# Mutating a nanobody against an archaeal ArsR-type protein

The target was an ArsR-type helix-turn-helix domain-containing protein from a Candidatus Lokiarchaeota archaeon. The site lay on helices near both ends of its sequence, mixing charged and hydrophobic side chains.

Target sequence: MEESKKDKIRLIKKQFRKNTIYKFLQENMEIIANEDRFLILNLLNEKPCLLSDIEEALKKSQPSISHHLRILEKQNLIESNQKGKFKEYSISKQSFEKLLSIWNQWFHEIRLKDF

Starting nanobody: QVQLVESGGGLVQAGGSLRLSCAASGFTIDVSDMHWYRQAPGKEREWVAAIIFLEDSTHYADSVKGRFTISRDNAKNTVYLQMNSLKPEDTAVYYCNVEKHYFFKGVLNYWGQGTQVTVSS

This is the structural model for those sequences.
Amino acid sequence: MEESKKDKIRLIKKQFRKNTIYKFLQENMEIIANEDRFLILNLLNEKPCLLSDIEEALKKSQPSISHHLRILEKQNLIESNQKGKFKEYSISKQSFEKLLSIWNQWFHEIRLKDF
Amino acid sequence: QVQLVESGGGLVQAGGSLRLSCAASGFTIDVSDMHWYRQAPGKEREWVAAIIFLEDSTHYADSVKGRFTISRDNAKNTVYLQMNSLKPEDTAVYYCNVEKHYFFKGVLNYWGQGTQVTVSS
């Protein structure tokens, strides 16, 4: 009864996550492959940055940089913290550790295939 | 050869604590959803706790919330269930289940053999 309902909820959650590591890796690789987003991520890997720091480094307009930051933040690849009246952006360590685990799983499976 | 081995069960008085371990070999647990189930005599197996990898979240059955904690140590390739404030109704065989996610093999379910937990009043 109550255990049966809990098992059904667990099953629904599993179905929702079907193909999730494939989708997770593919989506993150697509987002990271964009030239501007890749440069932003490398900049933030060196140190947390304000929007103005990123504008200066990339020589791109504020709306363009803000667009990329929104995409990266929505995917949880970066985080922001309020520093006074400005946001400071940084790499999400947790998200990149998860990516590393999934990437290593994929690469290991490719290397172990026989042809 | 893929294997899950539970340990840490035993006899304990009500109000006591036990920590169950589930050691994996033949695969890594880092890209896996992890579960604990239990089965009391004459009853169906019931779900107890889970770790969901992509969410970085833990979940518990209502009957164990606040008393049990699931955790993992990827370096030791081991899942744990910390059971506190144990009650006689927690008496059961506890099973570890690992759903390992592979790119080319799909999702494979692994089960341990179980470990007995007996809580005396």

All structures and binding effects here were computed, not measured. Numbering runs sequentially along each chain, without an antibody scheme. Each trial mutated the template, meaning the best design so far.

## Trial 1: K105P

With K105P, predicted binding came out far weaker than for the starting template. The binder's Lys105, in CDR3, had only grazed target Glu109, yet the variant found no convincing pose. Proline restricts the backbone and lacks an amide hydrogen, so it may have distorted the loop.

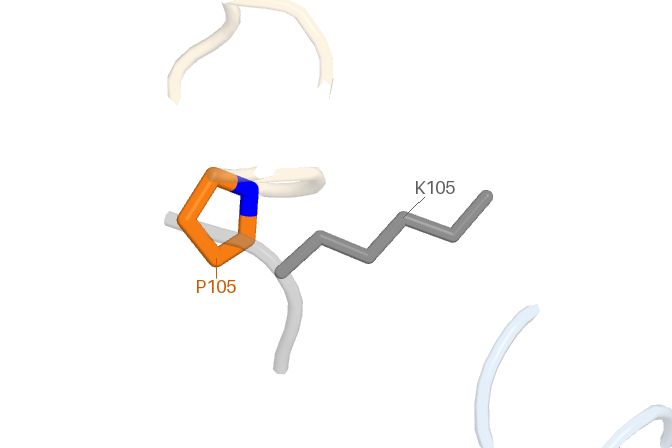
K105P laid onto the template's pose, with the old side chain gray and the new one orange; target residues, blue in these close-ups, are too distant to appear. Each close-up shows one of several predicted models, with close polar atoms joined by dashes; some don't hold up in repeat predictions, and the text doesn't count them.

## Trial 2: H101Y and F103Y

The variant with H101Y and F103Y was a stronger predicted binder and became the template. In CDR3, His101 had packed against target Ile21, while Tyr101 also reached Arg17 and Lys18 and made a backbone hydrogen bond with Tyr22.

The binder's Phe103 had filled a largely hydrophobic patch. Tyr103 packed more narrowly, against target Tyr22 and Trp106, kept a backbone hydrogen bond with Glu109 and added others with Lys18 and Tyr22. The pose shifted, and binder Asp33 gained a salt bridge to target Arg17. Tyrosine's ring and hydroxyl plausibly suited this partly polar surface, though neither mutation was tested alone.

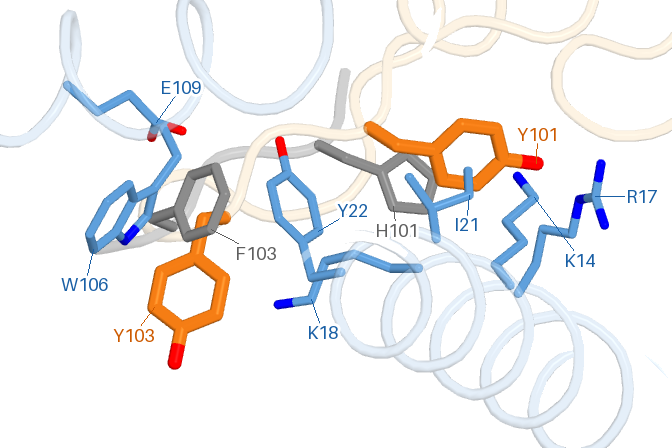
H101Y and F103Y among target residues including Arg17, Lys18, Ile21, Tyr22 and Trp106.

## Trial 3: Y102L and N109Y

Together, Y102L and N109Y left predicted affinity about unchanged, and the template stayed. In CDR3, Leu102 packed against target Gln105 and Glu109 just as tyrosine had, suggesting that the ring was dispensable. The binder's Tyr109 leaned on target Lys14, which asparagine had hardly reached, but binder Val107 lost contact with target Lys18.

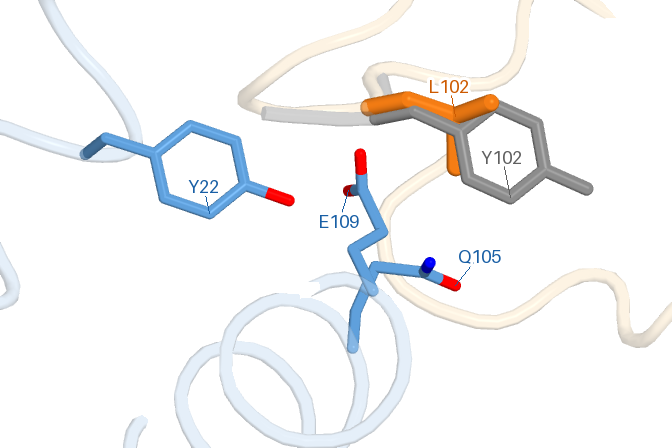
Y102L beside target Tyr22, Gln105 and Glu109.

## Trial 4: Y102Q and Y103V

Carrying Y102Q and Y103V, the modelled complex appeared far less stable than the template's. The binder's Gln102 traded packing on target Gln105 for a backbone hydrogen bond with Asn19. Its Val103 still packed against target Tyr22 and Trp106 and added Leu25, but lost the hydrogen bonds with Lys18 and Tyr22. The pose shifted, and binder Glu55 lost its salt bridge to target Arg17.

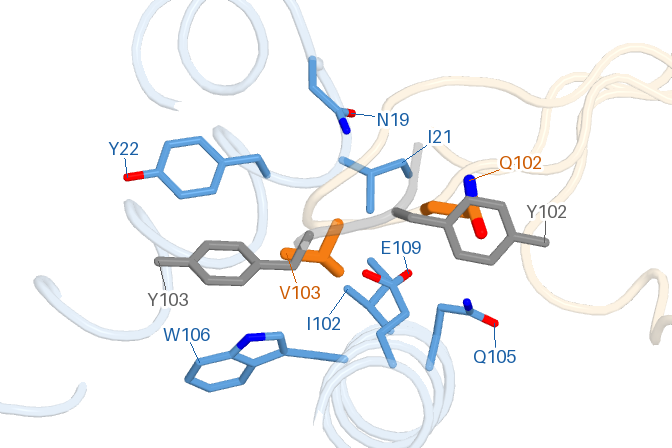
Y102Q and Y103V with target residues including Asn19, Tyr22, Trp106 and Glu109.

## Trial 5: Y102F and Y103V

With Y102F and Y103V, predicted binding came out weaker than for the template. The binder's Phe102 retained only target Glu109, and its Val103 again lacked the bonds with target Lys18 and Tyr22. Salt bridges to target Arg17 and Lys98 also vanished. Since both Y103V variants fell behind, valine was probably too small to seat the loop as tyrosine did, although position 102 changed each time.

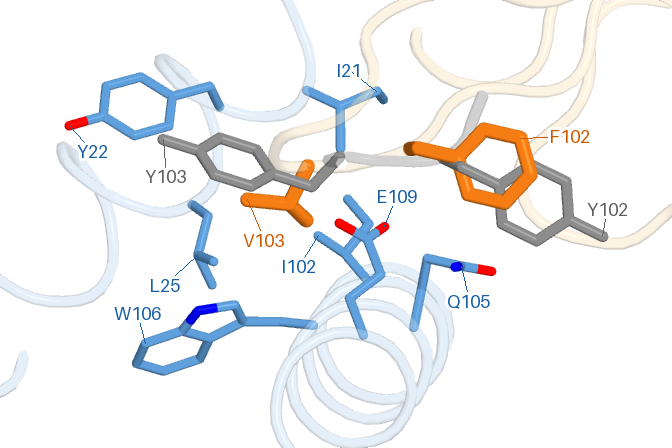
Y102F and Y103V with target residues including Tyr22, Leu25, Trp106 and Glu109.

## Trial 6: K105R and G106A

The K105R and G106A variant was predicted to be a far weaker binder than the template. Binder Lys105 had made a backbone hydrogen bond with target Glu109, while neighbouring Gly106 only brushed target Lys18. No reliable pose emerged. Arginine preserves the charge, so the likelier culprit was alanine, which disfavors some turns that glycine allows.

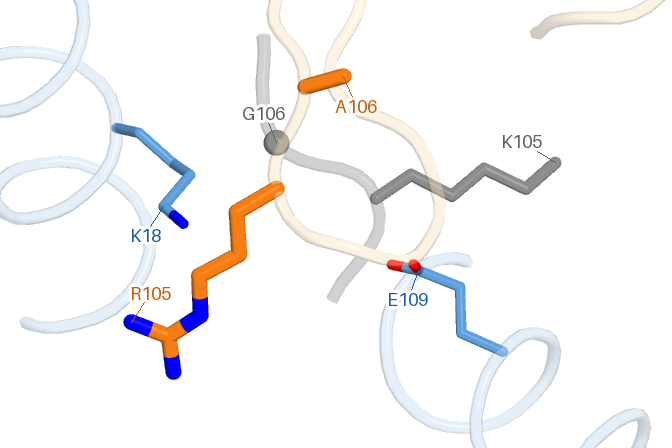
K105R and G106A laid onto the template's pose, near target Lys18 and Glu109.

## Trial 7: K105R and N109D

Combining K105R with N109D raised predicted affinity, giving a new template. Binder Arg105 kept the backbone hydrogen bond with target Glu109. Binder Asp109 formed salt bridges with target Arg10 and Lys14, where asparagine had scarcely made contact. Matching an acid to this basic patch plausibly explained the gain, though the mutations came together. Arginine's acceptance here also strengthened the suspicion of G106A.

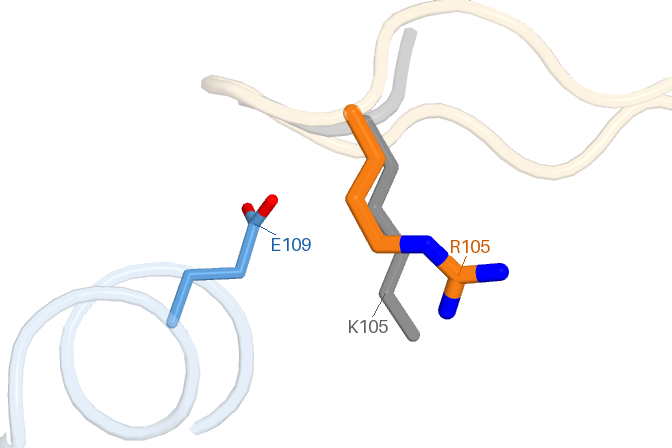
K105R beside target Glu109.

## Trial 8: V31I and D109N

Carrying V31I and D109N, the predicted complex appeared far less stable than the template's. In CDR1, Ile31 touched target Ser101, Ile102 and Gln105, as valine had. Binder Asn109 gave up the salt bridges, and binder Arg105 lost its bond with target Glu109. Removing the charge probably hurt, but isoleucine's extra bulk may also have mattered, as binder Asp30 stopped packing against target Ser101.

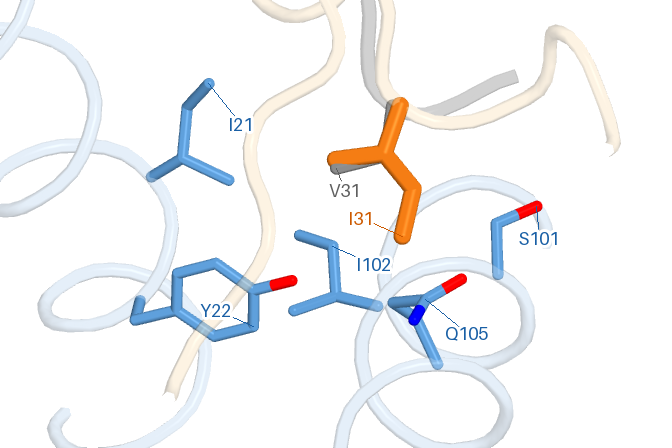
V31I with target residues including Ser101, Ile102 and Gln105.

## Trial 9: V31L and L54Q

With V31L and L54Q, computed binding came out far weaker than for the template, without a credible pose. Leu54, in CDR2, had rested on target Thr20, Ile21 and Phe24, a mostly hydrophobic surface unlikely to welcome glutamine. Leucine at binder position 31 may also have fitted poorly in valine's space.

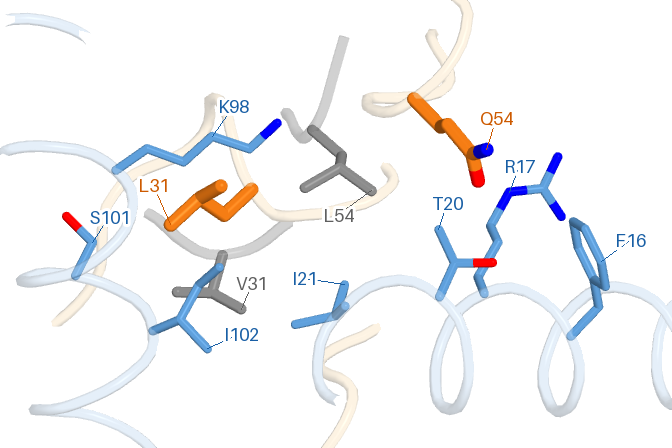
V31L and L54Q with target residues including Thr20, Ile21, Lys98 and Ile102.

## Trial 10: D33F and R105K

As a variant of the template, D33F with R105K was a far weaker predicted binder and could not be placed reliably. Phenylalanine removed the CDR1 acid that had paired with target Arg17. Lysine at binder position 105 had already supported the bond with target Glu109 in an earlier template, so D33F seemed the likelier cause.

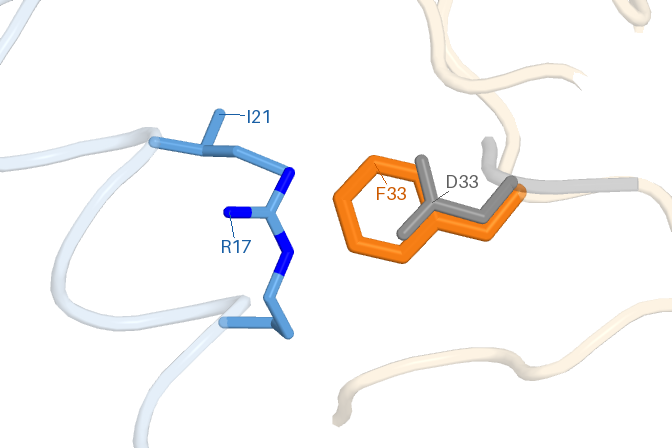
D33F laid onto the template's pose, near target Arg17 and Ile21.

## Trial 11: V31H and E99Y

Introducing V31H and E99Y sharply lowered predicted affinity and left no dependable pose. Histidine put a polar ring where binder Val31 had packed against target Ile102. Tyrosine replaced CDR3's Glu99, which only skimmed target Arg10 and Lys14 but may have complemented their charge. Either change could have been responsible.

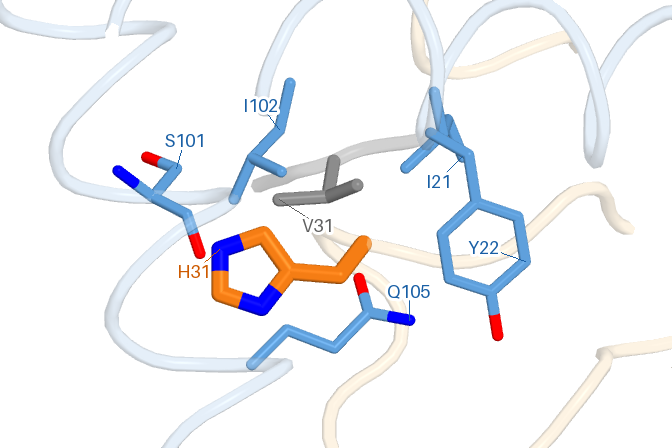
V31H with target residues including Ile21, Ser101, Ile102 and Gln105.

## Trial 12: V31H and L54S

Carrying V31H and L54S, the modelled complex appeared far less stable than the template's. Binder His31 gained a hydrogen bond to target Ser101. Binder Ser54, however, touched only target Thr20, losing Ile21, Phe24 and a backbone hydrogen bond with Lys98. The salt bridge from binder Asp56 to target Lys98 also disappeared. Serine was probably too small and polar for this patch, though histidine may have shared the blame.

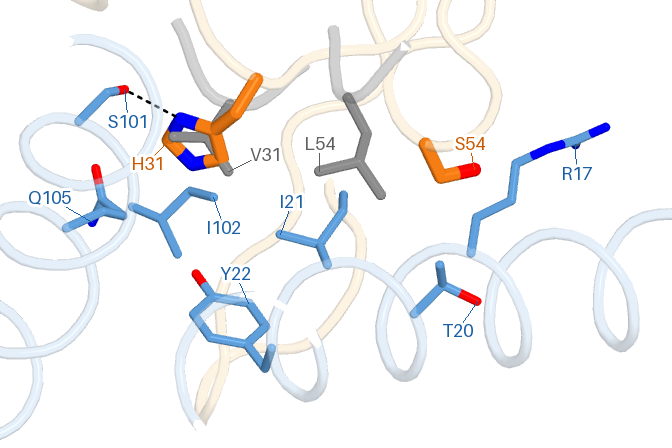
V31H and L54S with target residues including Thr20, Ile21, Ser101 and Ile102.

## Trial 13: F53W

With F53W, predicted binding came out stronger, and this variant became the template. In CDR2, Phe53 had packed against target Lys98 and Ile102. Tryptophan kept both, reached Ser101 and added a backbone hydrogen bond with Lys98. The larger ring apparently covered this helix better, even though binder Leu54 lost contact with target Thr20.

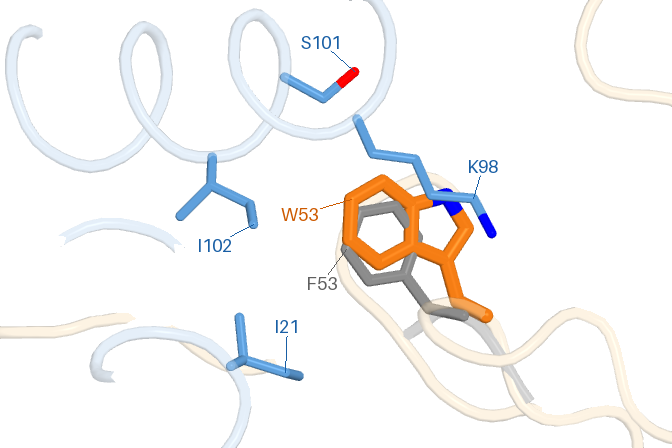
F53W beside target Ile21, Lys98, Ser101 and Ile102.

## Trial 14: V107E and D109E

The V107E and D109E variant was a weaker predicted binder than the template. In CDR3, Val107 had packed against target Lys14 and Lys18, whereas Glu107 kept only Lys18 and formed no salt bridge. The binder's Glu109 lost aspartate's salt bridge to target Lys14. Negative charge alone was apparently insufficient without suitable reach and geometry.

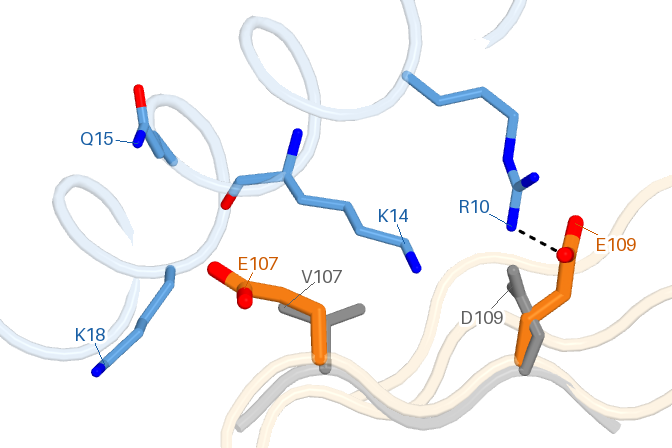
V107E and D109E near target Arg10, Lys14, Gln15 and Lys18.

## Trial 15: I52E and F104L

Together, I52E and F104L greatly lowered predicted affinity, and no trustworthy pose emerged. Ile52, in CDR2, had hardly met target Arg17, while Phe104, in CDR3, had packed against target Glu109 and Ile110. The pair put a charge at one hydrophobic position and shrank another, and the contacts could not show which mattered.

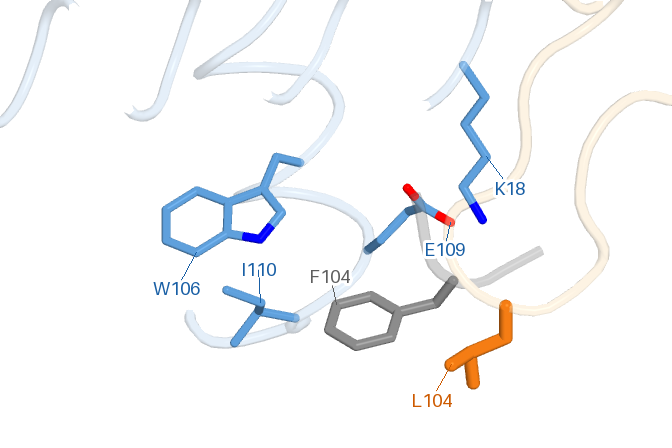
F104L laid onto the template's pose, near target Lys18, Trp106, Glu109 and Ile110.

## Trial 16: M34S and F104L

Carrying M34S and F104L, the modelled complex appeared about as stable as the template's, which was retained. CDR1 position 34 made no lasting target contact with either side chain. Binder Leu104 lost target Ile110 but kept its packing and backbone hydrogen bond with Glu109. This tolerance pointed to I52E in the previous trial, perhaps because Ile52 supported the shape of CDR2.

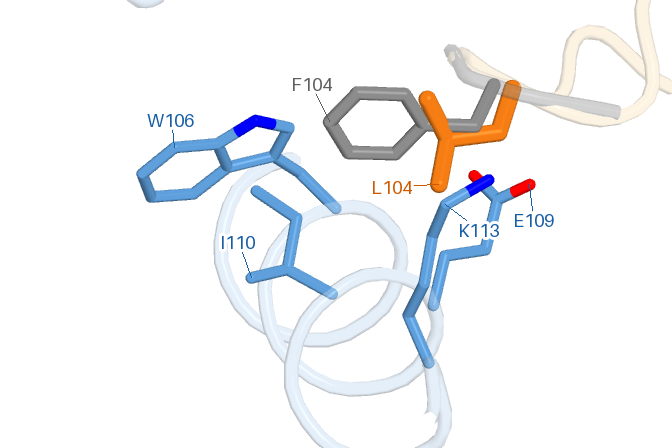
F104L beside target Trp106, Glu109, Ile110 and Lys113.

## The resulting design

The best design came from trial 13 and carried F53W, H101Y, F103Y, K105R and N109D. It was predicted to bind far better than the starting nanobody, with moderate confidence in the modelled interface.

Final nanobody: QVQLVESGGGLVQAGGSLRLSCAASGFTIDVSDMHWYRQAPGKEREWVAAIIWLEDSTHYADSVKGRFTISRDNAKNTVYLQMNSLKPEDTAVYYCNVEKYYYFRGVLDYWGQGTQVTVSS

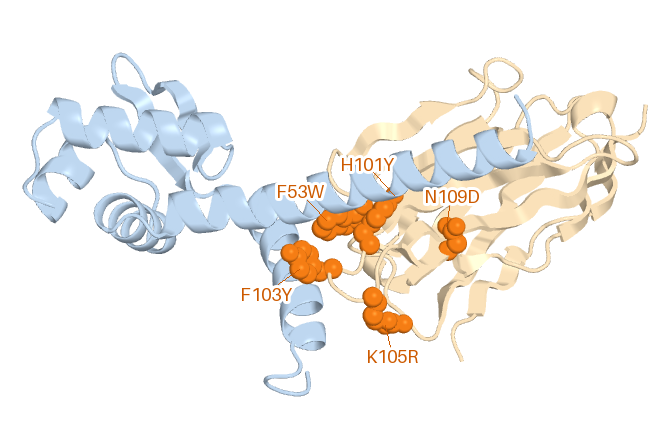
The final complex, with the target pale blue, the binder pale orange and mutated side chains shown as orange spheres.

## What this target wants from a binder

The predictions favored large aromatics against the helices. Tryptophan at binder position 53, the only gain traced to a single mutation, covered target Lys98, Ser101 and Ile102. Tyrosines at binder positions 101 and 103 spanned the target surface from Arg17 to Tyr22 and across to Trp106. Alongside them, the favored designs kept compact Val31 against target Ile102 and hydrophobic Leu54 against target Ile21 and Phe24.

The predictions also favored well-placed acids: binder Asp33 and Glu55 for target Arg17, Asp56 for target Lys98, and Asp109 for target Lys14. Binder positions 102 and 104 accepted leucine, and either lysine or arginine served at 105.

They disfavored proline at binder position 105. Judging from paired mutations, they also argued against replacing the binder's Gly106, enlarging Val31, shrinking Tyr103, charging Ile52, making position 54 polar, or removing the aspartates at 33 and 109.